Researcher: The target is the sulfur carrier protein ThiS from Methylophaga: MTSNQQVIELNGESIDATDVSSVADLIEQKNMTGGRFVVVVNDEVVPKSSWAQTSINAGDKVDIMSPISGG

The starting design is an antibody Fv: VH: EVQLVESGGGLVQPGGSLRLSCAASGFTIGDHSMSWVRQAPGKGLEWVSVIFTSGSTYYADSVKGRFTISRHNSKNTLYLQMNSLRAEDTAVYYCARSTVKFDVWGQGTTVTVSS VL: DIVMTQSPSFLSASVGDRVTITCRASQGIEFVLAWYQQKPGKAPKLLIYAASTLESGVPSRFSGSGSGTEFTLTISSLQPEDFATYYCQQLYNSRSQTFGQGTKLEIK

Predicted complex (target, then binder):
Amino acid sequence: MTSNQQVIELNGESIDATDVSSVADLIEQKNMTGGRFVVVVNDEVVPKSSWAQTSINAGDKVDIMSPISGG
Amino acid sequence: EVQLVESGGGLVQPGGSLRLSCAASGFTIGDHSMSWVRQAPGKGLEWVSVIFTSGSTYYADSVKGRFTISRHNSKNTLYLQMNSLRAEDTAVYYCARSTVKFDVWGQGTTVTVSS
Amino acid sequence: DIVMTQSPSFLSASVGDRVTITCRASQGIEFVLAWYQQKPGKAPKLLIYAASTLESGVPSRFSGSGSGTEFTLTISSLQPEDFATYYCQQLYNSRSQTFGQGTKLEIK
């Protein structure tokens, strides 16, 4: 039985996301819970309320954006 | 040089159809979300439609069911098919590269819907 | 849809003035807001994205601030070339990326 490796692009860098099924899983894996940022999957913003329901699939492009301090 | 150039605007009667094109150069259109934005004479900007890199599409309520956004990746071109046109669709139509900011805009193409 | 309301709709100011334009969202958009400048007959030009990040090549007299529902664009010392119409846009709801109605800034 061959398990599928899941590779995604996170902020321009390929990462192993085999154990990540949702945006919520990715954020928890990266220890980013509670931070001030916005998640973008394939150029579409994913609101925090949708993180648990938004799947992460092989080949997805994920960007995590933070505001610049000192506005 | 990154550039977007719209074409296909013109005069059309109510109920008619028109297809706008937006040719991209200096970047690959399929790697970005792309949007259409319109501006009626003397009015503000109105977002019309987006196509994401996934191929998913969304529309403003004012055009839903009448307009279709699409792209042809090998031609590096974005399209807007406009059907059942109405007088209120009269505007300059811009295409834009739209990844959480609209950083590249075309010059616009004018659509006039008039009897 | 998230309604974006700018104030004022019309502003008259002199060269050298500090100008502030506000944009209010009908619901929270975190910081996913952009500001644009548009001159007559021209396409809009991006000034600021992510509420406070200045786009490359934009003069430093432009700044943005805010989060949630209240946002501001500030021009610290107005120049002759800054007379234009300014728009905010929310991109938090990626499926309906609405603009504010615009603020026309004219020379006094």
């Amino acid at each position: 039985m061959t398990s599928n490796q899941q590779v995604i692009e996170l902020n321009g860098e390929s990462i192993d996301a085999t154990d990540v099924s949702s945006v919520a899983d990715l954020i928890e894996q990266k220890n980013m819970t509670g931070g001030r940022f916005v998640v973008v999957v394939n150029d579409e913003v994913v609101p925090k309320s949708s993180w648990a329901q938004t799947s992460i699939n092989a080949g997805d492009k994920v960007d995590i954006m933070s505001p610049i301090s000192g506005g | 040089e990154v550039q977007l150039v719209e074409s296909g605007g013109g005069l059309v009667q109510p109920g008619g159809s028109l297809r706008l094109s937006c040719a991209a150069s200096g970047f690959t259109i399929g790697d970005h979300s792309m949007s259409w934005v319109r501006q009626a004479p003397g009015k503000g900007l109105e977002w019309v439609s987006v196509i994401f890199t996934s191929g998913s599409t969304y529309y403003a309520d004012s055009v839903k069911g009448r307009f279709t956004i699409s792209r042809h990746n090998s031609k590096n071109t974005l399209y807007l098919q406009m059907n059942s046109l109405r007088a209120e669709d009269t505007a300059v139509y811009y295409c834009a590269r739209s990844t959480v900011k609209f950083d590249v805009w075309g010059q616009g193409t004018t659509v006039t819907v008039s009897s | 849809d998230i309604v974006m309301t700018q104030s004022p709709s019309f502003l008259s100011a002199s060269v050298g003035d500090r100008v502030t334009i506000t944009c209010r969202a009908s619901q929270g958009i975190e910081f996913v807001l952009a500001w644009y400048q548009q001159k007559p007959g021209k396409a809009p030009k991006l000034l600021i994205y992510a509420a406070s990040t200045l786009e490359s090549g934009v003069p430093s007299r432009f700044s943005g601030s805010g989060s949630g529902t209240e946002f501001t664009l500030t021009i610290s010392s107005l120049q002759p070339e800054d007379f234009a119409t300014y728009y905010c846009q929310q991109l938090y709801n990626s499926r309906s990326q609405t603009f504010g109605q615009g603020t026309k800034l004219e020379i006094k």

How does it sit?

Modeller: All structures and binding effects here are computed, not measured. Antibody residues are marked HC (heavy chain) or LC (light chain), numbered sequentially along each; unmarked residues are the target's. The HC loops gather around N42, D43 and E44, with HC V100 against V40 and M65. The LC covers F37, V38, P47 and P67, and also reaches E44 and V45.

Researcher: What does HC F52I/T53K do? In CDR-H2, HC F52 rests on D43 and E44, and HC T53 hydrogen-bonds to the N42 backbone.

Modeller: It is predicted to be harmful. The isoleucine keeps only E44, and the lysine merely grazes N42, D43 and K61. Both probably fit this loop less closely.

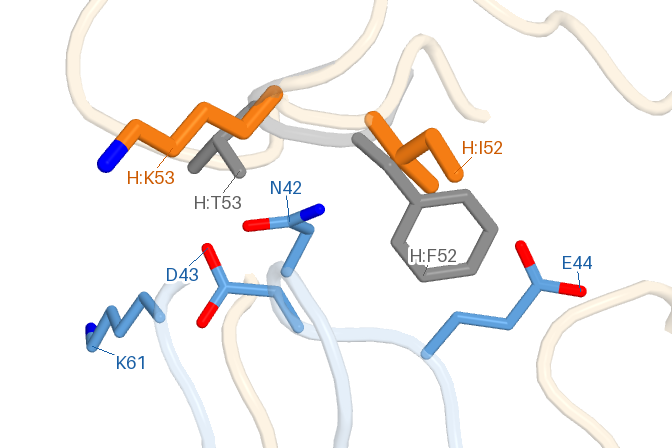
HC F52I/T53K beside target N42, D43, E44 and K61, with old side chains gray, new ones orange and target residues blue. Here and below, any dashes link polar atoms that lie close in one sampled model; only those that persist from model to model count as bonds in the text.

Researcher: And HC F52N/LC S94W? Besides the phenylalanine, this replaces a CDR-L3 serine that touches E44 and hydrogen-bonds to the V45 backbone.

Modeller: The predicted effect is strongly negative. No reliable pose emerges, though tryptophan may be too bulky for the serine's place.

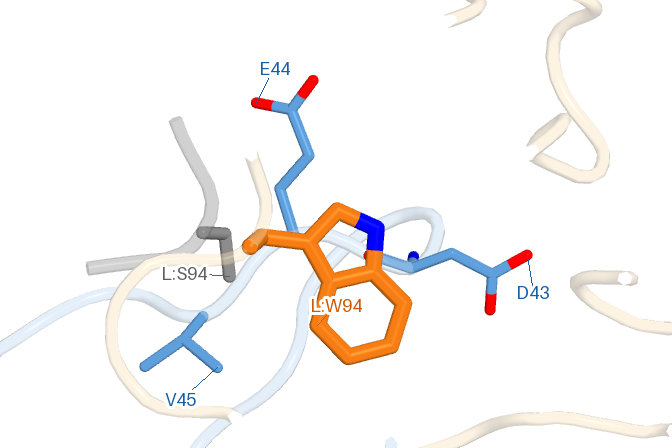
LC S94W with target D43, E44 and V45.

Researcher: In LC F31V/Y92L/R95P, the old residues respectively cover F37, V38, S66 and P67, lie on P47, and form a salt bridge with E44.

Modeller: This design is expected to be a weaker binder. Leucine keeps P47, but valine reaches only R36 and F37, and proline makes no lasting contact. The combined losses may be responsible.

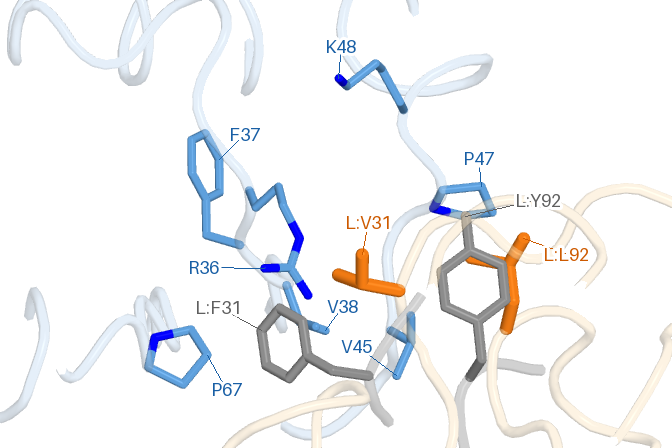
LC F31V/Y92L near target R36, F37, V38, P47 and P67.

Researcher: What about HC F52T/T99S/K101F? Alongside the ring on D43 and E44, it changes two CDR-H3 residues: HC T99, hydrogen-bonded to D43, and HC K101, which has no stable contact.

Modeller: The predicted effect is negative. The new phenylalanine meets M65, but the threonine holds only D43 and the serine hardly reaches it, suggesting a looser grip on that loop.

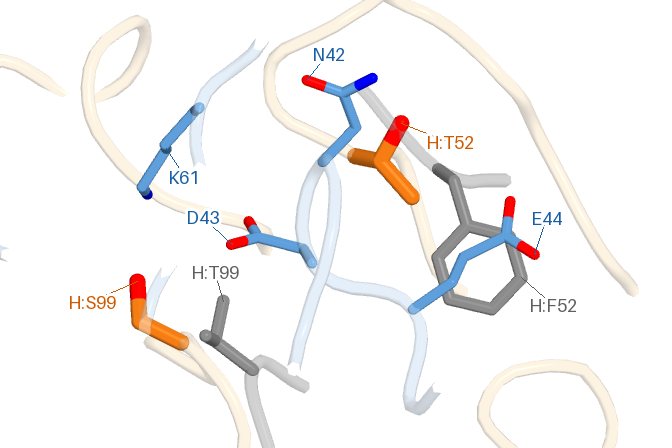
HC F52T/T99S with target N42, D43, E44 and K61.

Researcher: Suppose it is just HC F52T/T99S, replacing the same contacts with D43 and E44.

Modeller: That is predicted to be harmless, about level with the start. Threonine touches E44 and serine D43, although the N42 hydrogen bond and E44 salt bridge disappear. The comparison implicates HC K101F in the previous decline, despite its added contact.

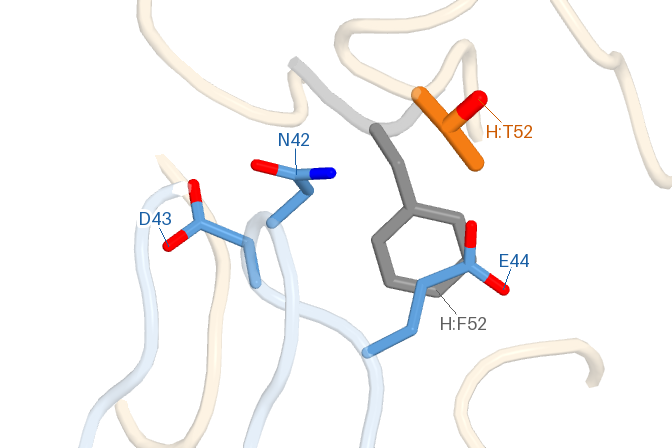
HC F52T beside target N42, D43 and E44.

Researcher: How does HC S33K/F52D/LC E30W fare? The serine's backbone bonds to D43, the phenylalanine lies on D43 and E44, and the glutamate skims F37 and V38.

Modeller: It is expected to be a much weaker binder, with no dependable pose. Aspartate facing two acidic residues could be repelled, and the larger side chains could crowd the interface.

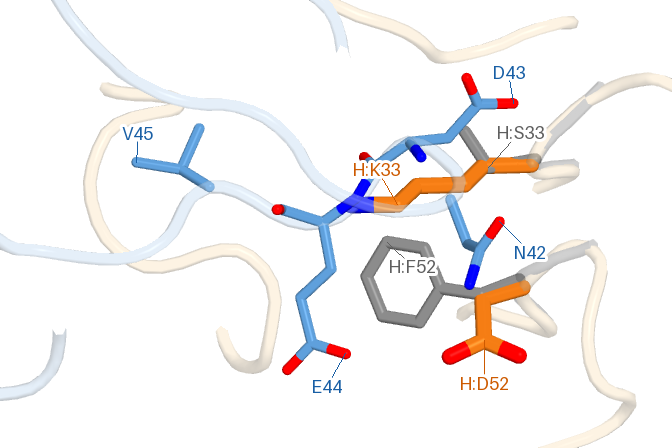
HC F52D/S33K, laid onto the earlier design's pose, with target N42 through V45.

Researcher: HC D31P/Y58V changes residues that only brush the target, the first at D43 and K61, the second at E44.

Modeller: The predicted effect is neutral. Proline brushes the same pair and valine loses touch, so presumably little depended on either original residue.

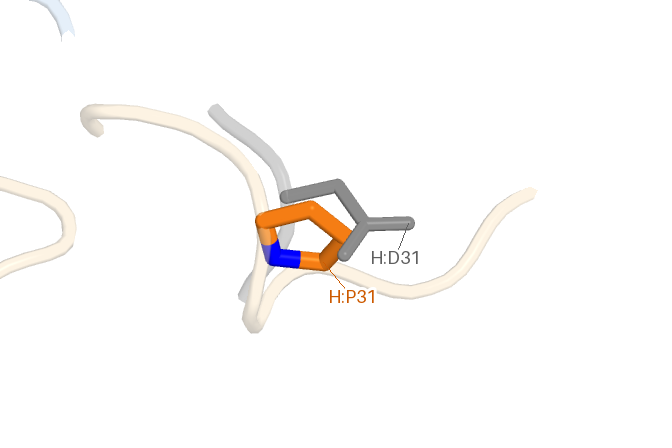
HC D31P, with no target residue close enough to draw.

Researcher: And HC T53I/LC S94R, replacing the hydroxyl residues bonded to the backbones of N42 and V45?

Modeller: This is predicted to be very harmful, and no convincing pose is found. Arginine might seem suited to nearby E44, but small hydrogen-bonding side chains probably fit better here.

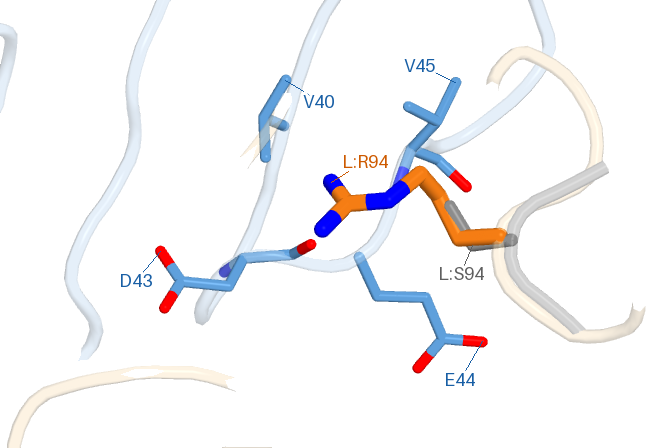
LC S94R, laid onto the earlier design's pose, with target V40, D43, E44 and V45.

Researcher: What of LC N93D/R95K? The asparagine has no regular partner, while the arginine pairs with E44.

Modeller: It is predicted to be harmless. Neither new residue holds a contact, which suggests the salt bridge is dispensable. The start remains the working design.

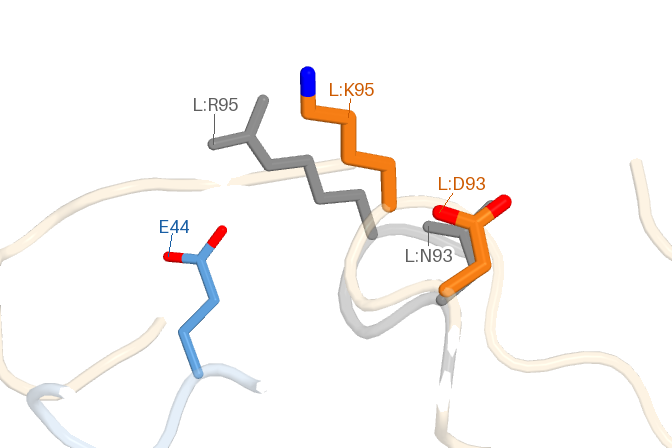
LC R95K/N93D near target E44.

Researcher: Consider HC D31Y/LC Y49W/S52F. The aspartate grazes D43 and K61, the framework tyrosine makes no consistent contact, and the CDR-L2 serine just reaches I68.

Modeller: The predicted effect is positive, making this the working design. HC Y31 bonds through its backbone to K61, LC W49 lies against M65, and LC F52 covers R36 and P67. HC T53 switches its hydrogen bonding from N42 to D43. The larger rings plausibly bury surface that was left open.

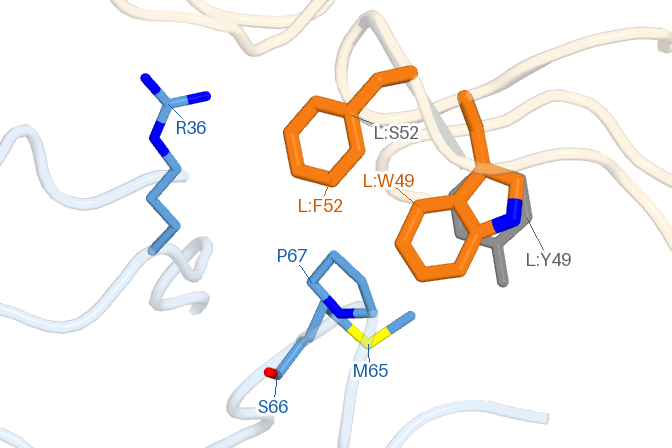
LC S52F/Y49W with target R36, M65, S66 and P67, the old binder laid onto the new pose.

Researcher: From there, what does HC Y31L/T53V/LC S94H do? Those residues hydrogen-bond to K61, D43 and V45, respectively.

Modeller: A much weaker binder is expected, without a trustworthy pose. Valine resembles threonine but lacks its hydroxyl, and histidine may crowd the serine's site, though neither effect is isolated.

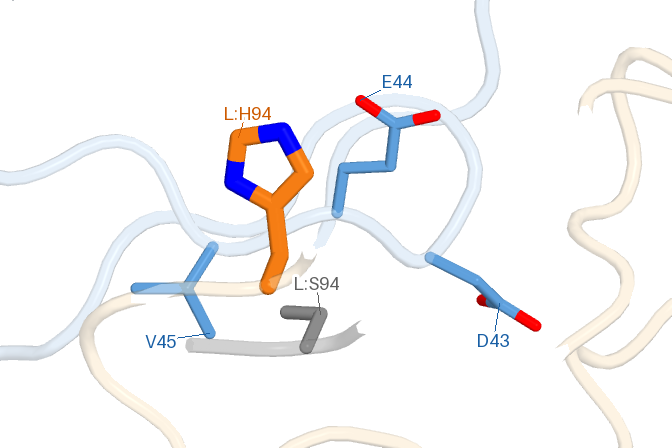
LC S94H beside target D43, E44 and V45.

Researcher: What if LC W49Y/F52S restores the original residues in place of the rings on M65, R36 and P67?

Modeller: The reversal is predicted to be harmful. Those contacts vanish, the pose shifts, and HC T53 returns to N42. Since HC Y31 is still present, the LC pair appears to contribute to the earlier gain.

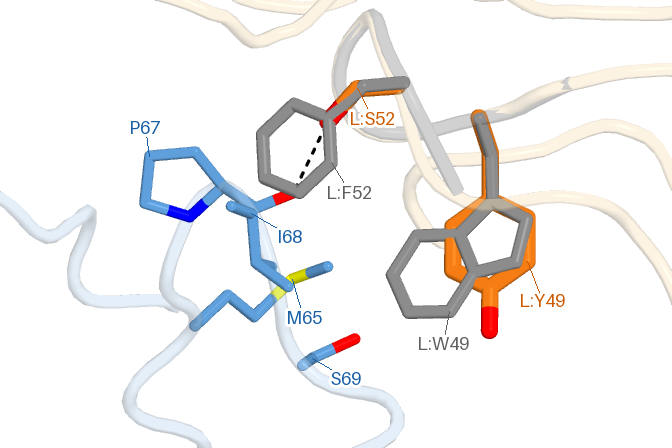
LC F52S/W49Y with target M65, P67, I68 and S69, the old binder laid onto the new pose.

Researcher: And HC Y31D/F52Y/LC R95K? The old residues bond to K61, rest on D43 and E44, and pair with E44.

Modeller: The predicted effect is sharply negative. The tyrosine keeps both contacts, but the K61 bond, the salt bridge and the HC T53 bonds to D43 go. The starting design did without those K61 and D43 bonds, and the lysine was tolerated before, so contacts explain the size of the drop poorly.

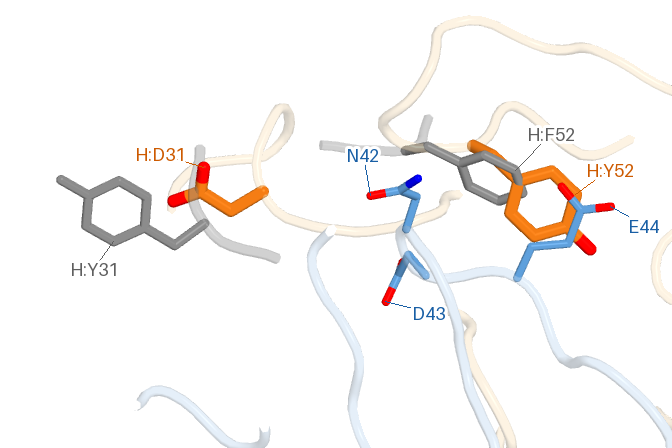
HC F52Y/Y31D with target N42, D43 and E44.

Researcher: What about LC F31D/T53Y? The CDR-L1 phenylalanine now lies on R36, F37 and V38, and the CDR-L2 threonine scarcely meets P67.

Modeller: It is predicted to be helpful and becomes the working design. Aspartate forms a salt bridge with R36, while tyrosine bonds to the R36 backbone and rests on R36 and P67. HC K101 also gains a bond to the G71 backbone. Together the substitutions seem to satisfy both the arginine's charge and its long hydrocarbon stem.

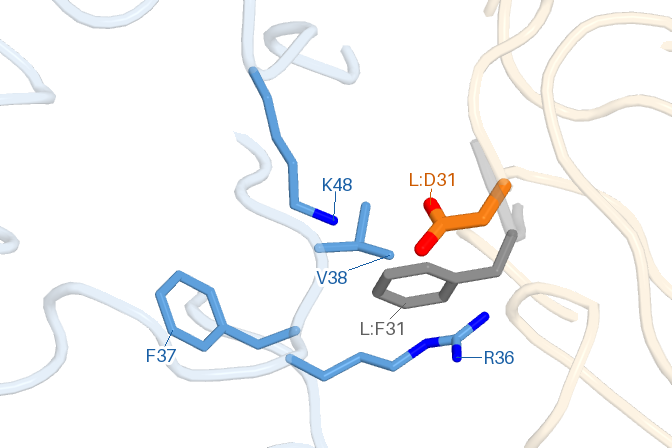
LC F31D with target R36, F37, V38 and K48.

Researcher: And HC S33H/K101Q, where the serine hydrogen-bonds to D43 and the lysine to G71?

Modeller: That is expected to be a far weaker binder. Histidine makes extra contacts with D43, but glutamine loses G71. The lysine's charge may matter near the target's C-terminus, or histidine may strain the fit.

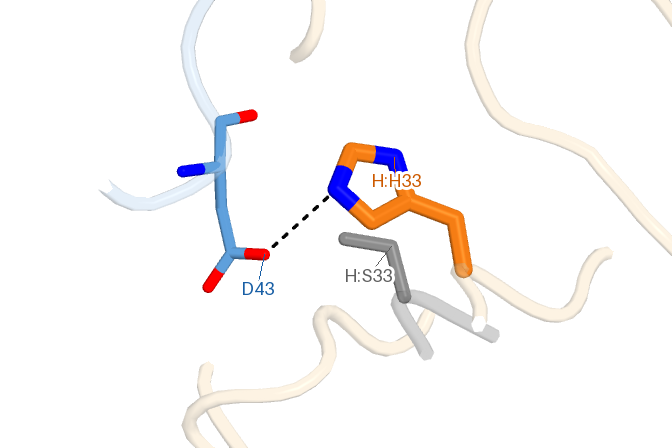
HC S33H beside target D43.

Researcher: Which design is best overall, and what does this target want?

Modeller: The best carries HC D31Y/LC F31D/Y49W/S52F/T53Y and is predicted to bind far more strongly than the start: VH: EVQLVESGGGLVQPGGSLRLSCAASGFTIGYHSMSWVRQAPGKGLEWVSVIFTSGSTYYADSVKGRFTISRHNSKNTLYLQMNSLRAEDTAVYYCARSTVKFDVWGQGTTVTVSS VL: DIVMTQSPSFLSASVGDRVTITCRASQGIEDVLAWYQQKPGKAPKLLIWAAFYLESGVPSRFSGSGSGTEFTLTISSLQPEDFATYYCQQLYNSRSQTFGQGTKLEIK

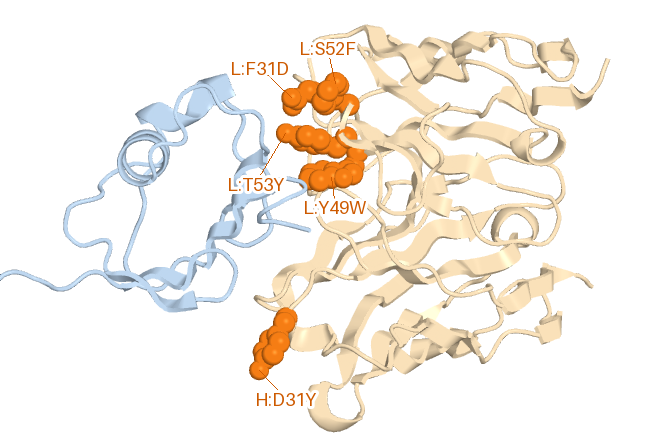
The final complex, target pale blue and binder pale orange, with side chains changed from the start as orange spheres.

The predictions favor aromatic residues at LC 49, 52 and 53 over R36 and the M65–P67 stretch, with an acidic LC 31 facing R36. They favor small hydroxyl residues at HC 33 and 53 for D43, and at LC 94 for the V45 backbone. HC K101 is worth keeping, as are the nonpolar contacts of HC V100 on V38 and M65 and LC Y92 on P47. Phenylalanine suits HC 52, although threonine was tolerated once, and the E44 salt bridge looks optional.

They disfavor larger side chains at HC 33 and LC 94, losing the HC 53 hydroxyl, and acid at HC 52, though these warnings all come from combined substitutions.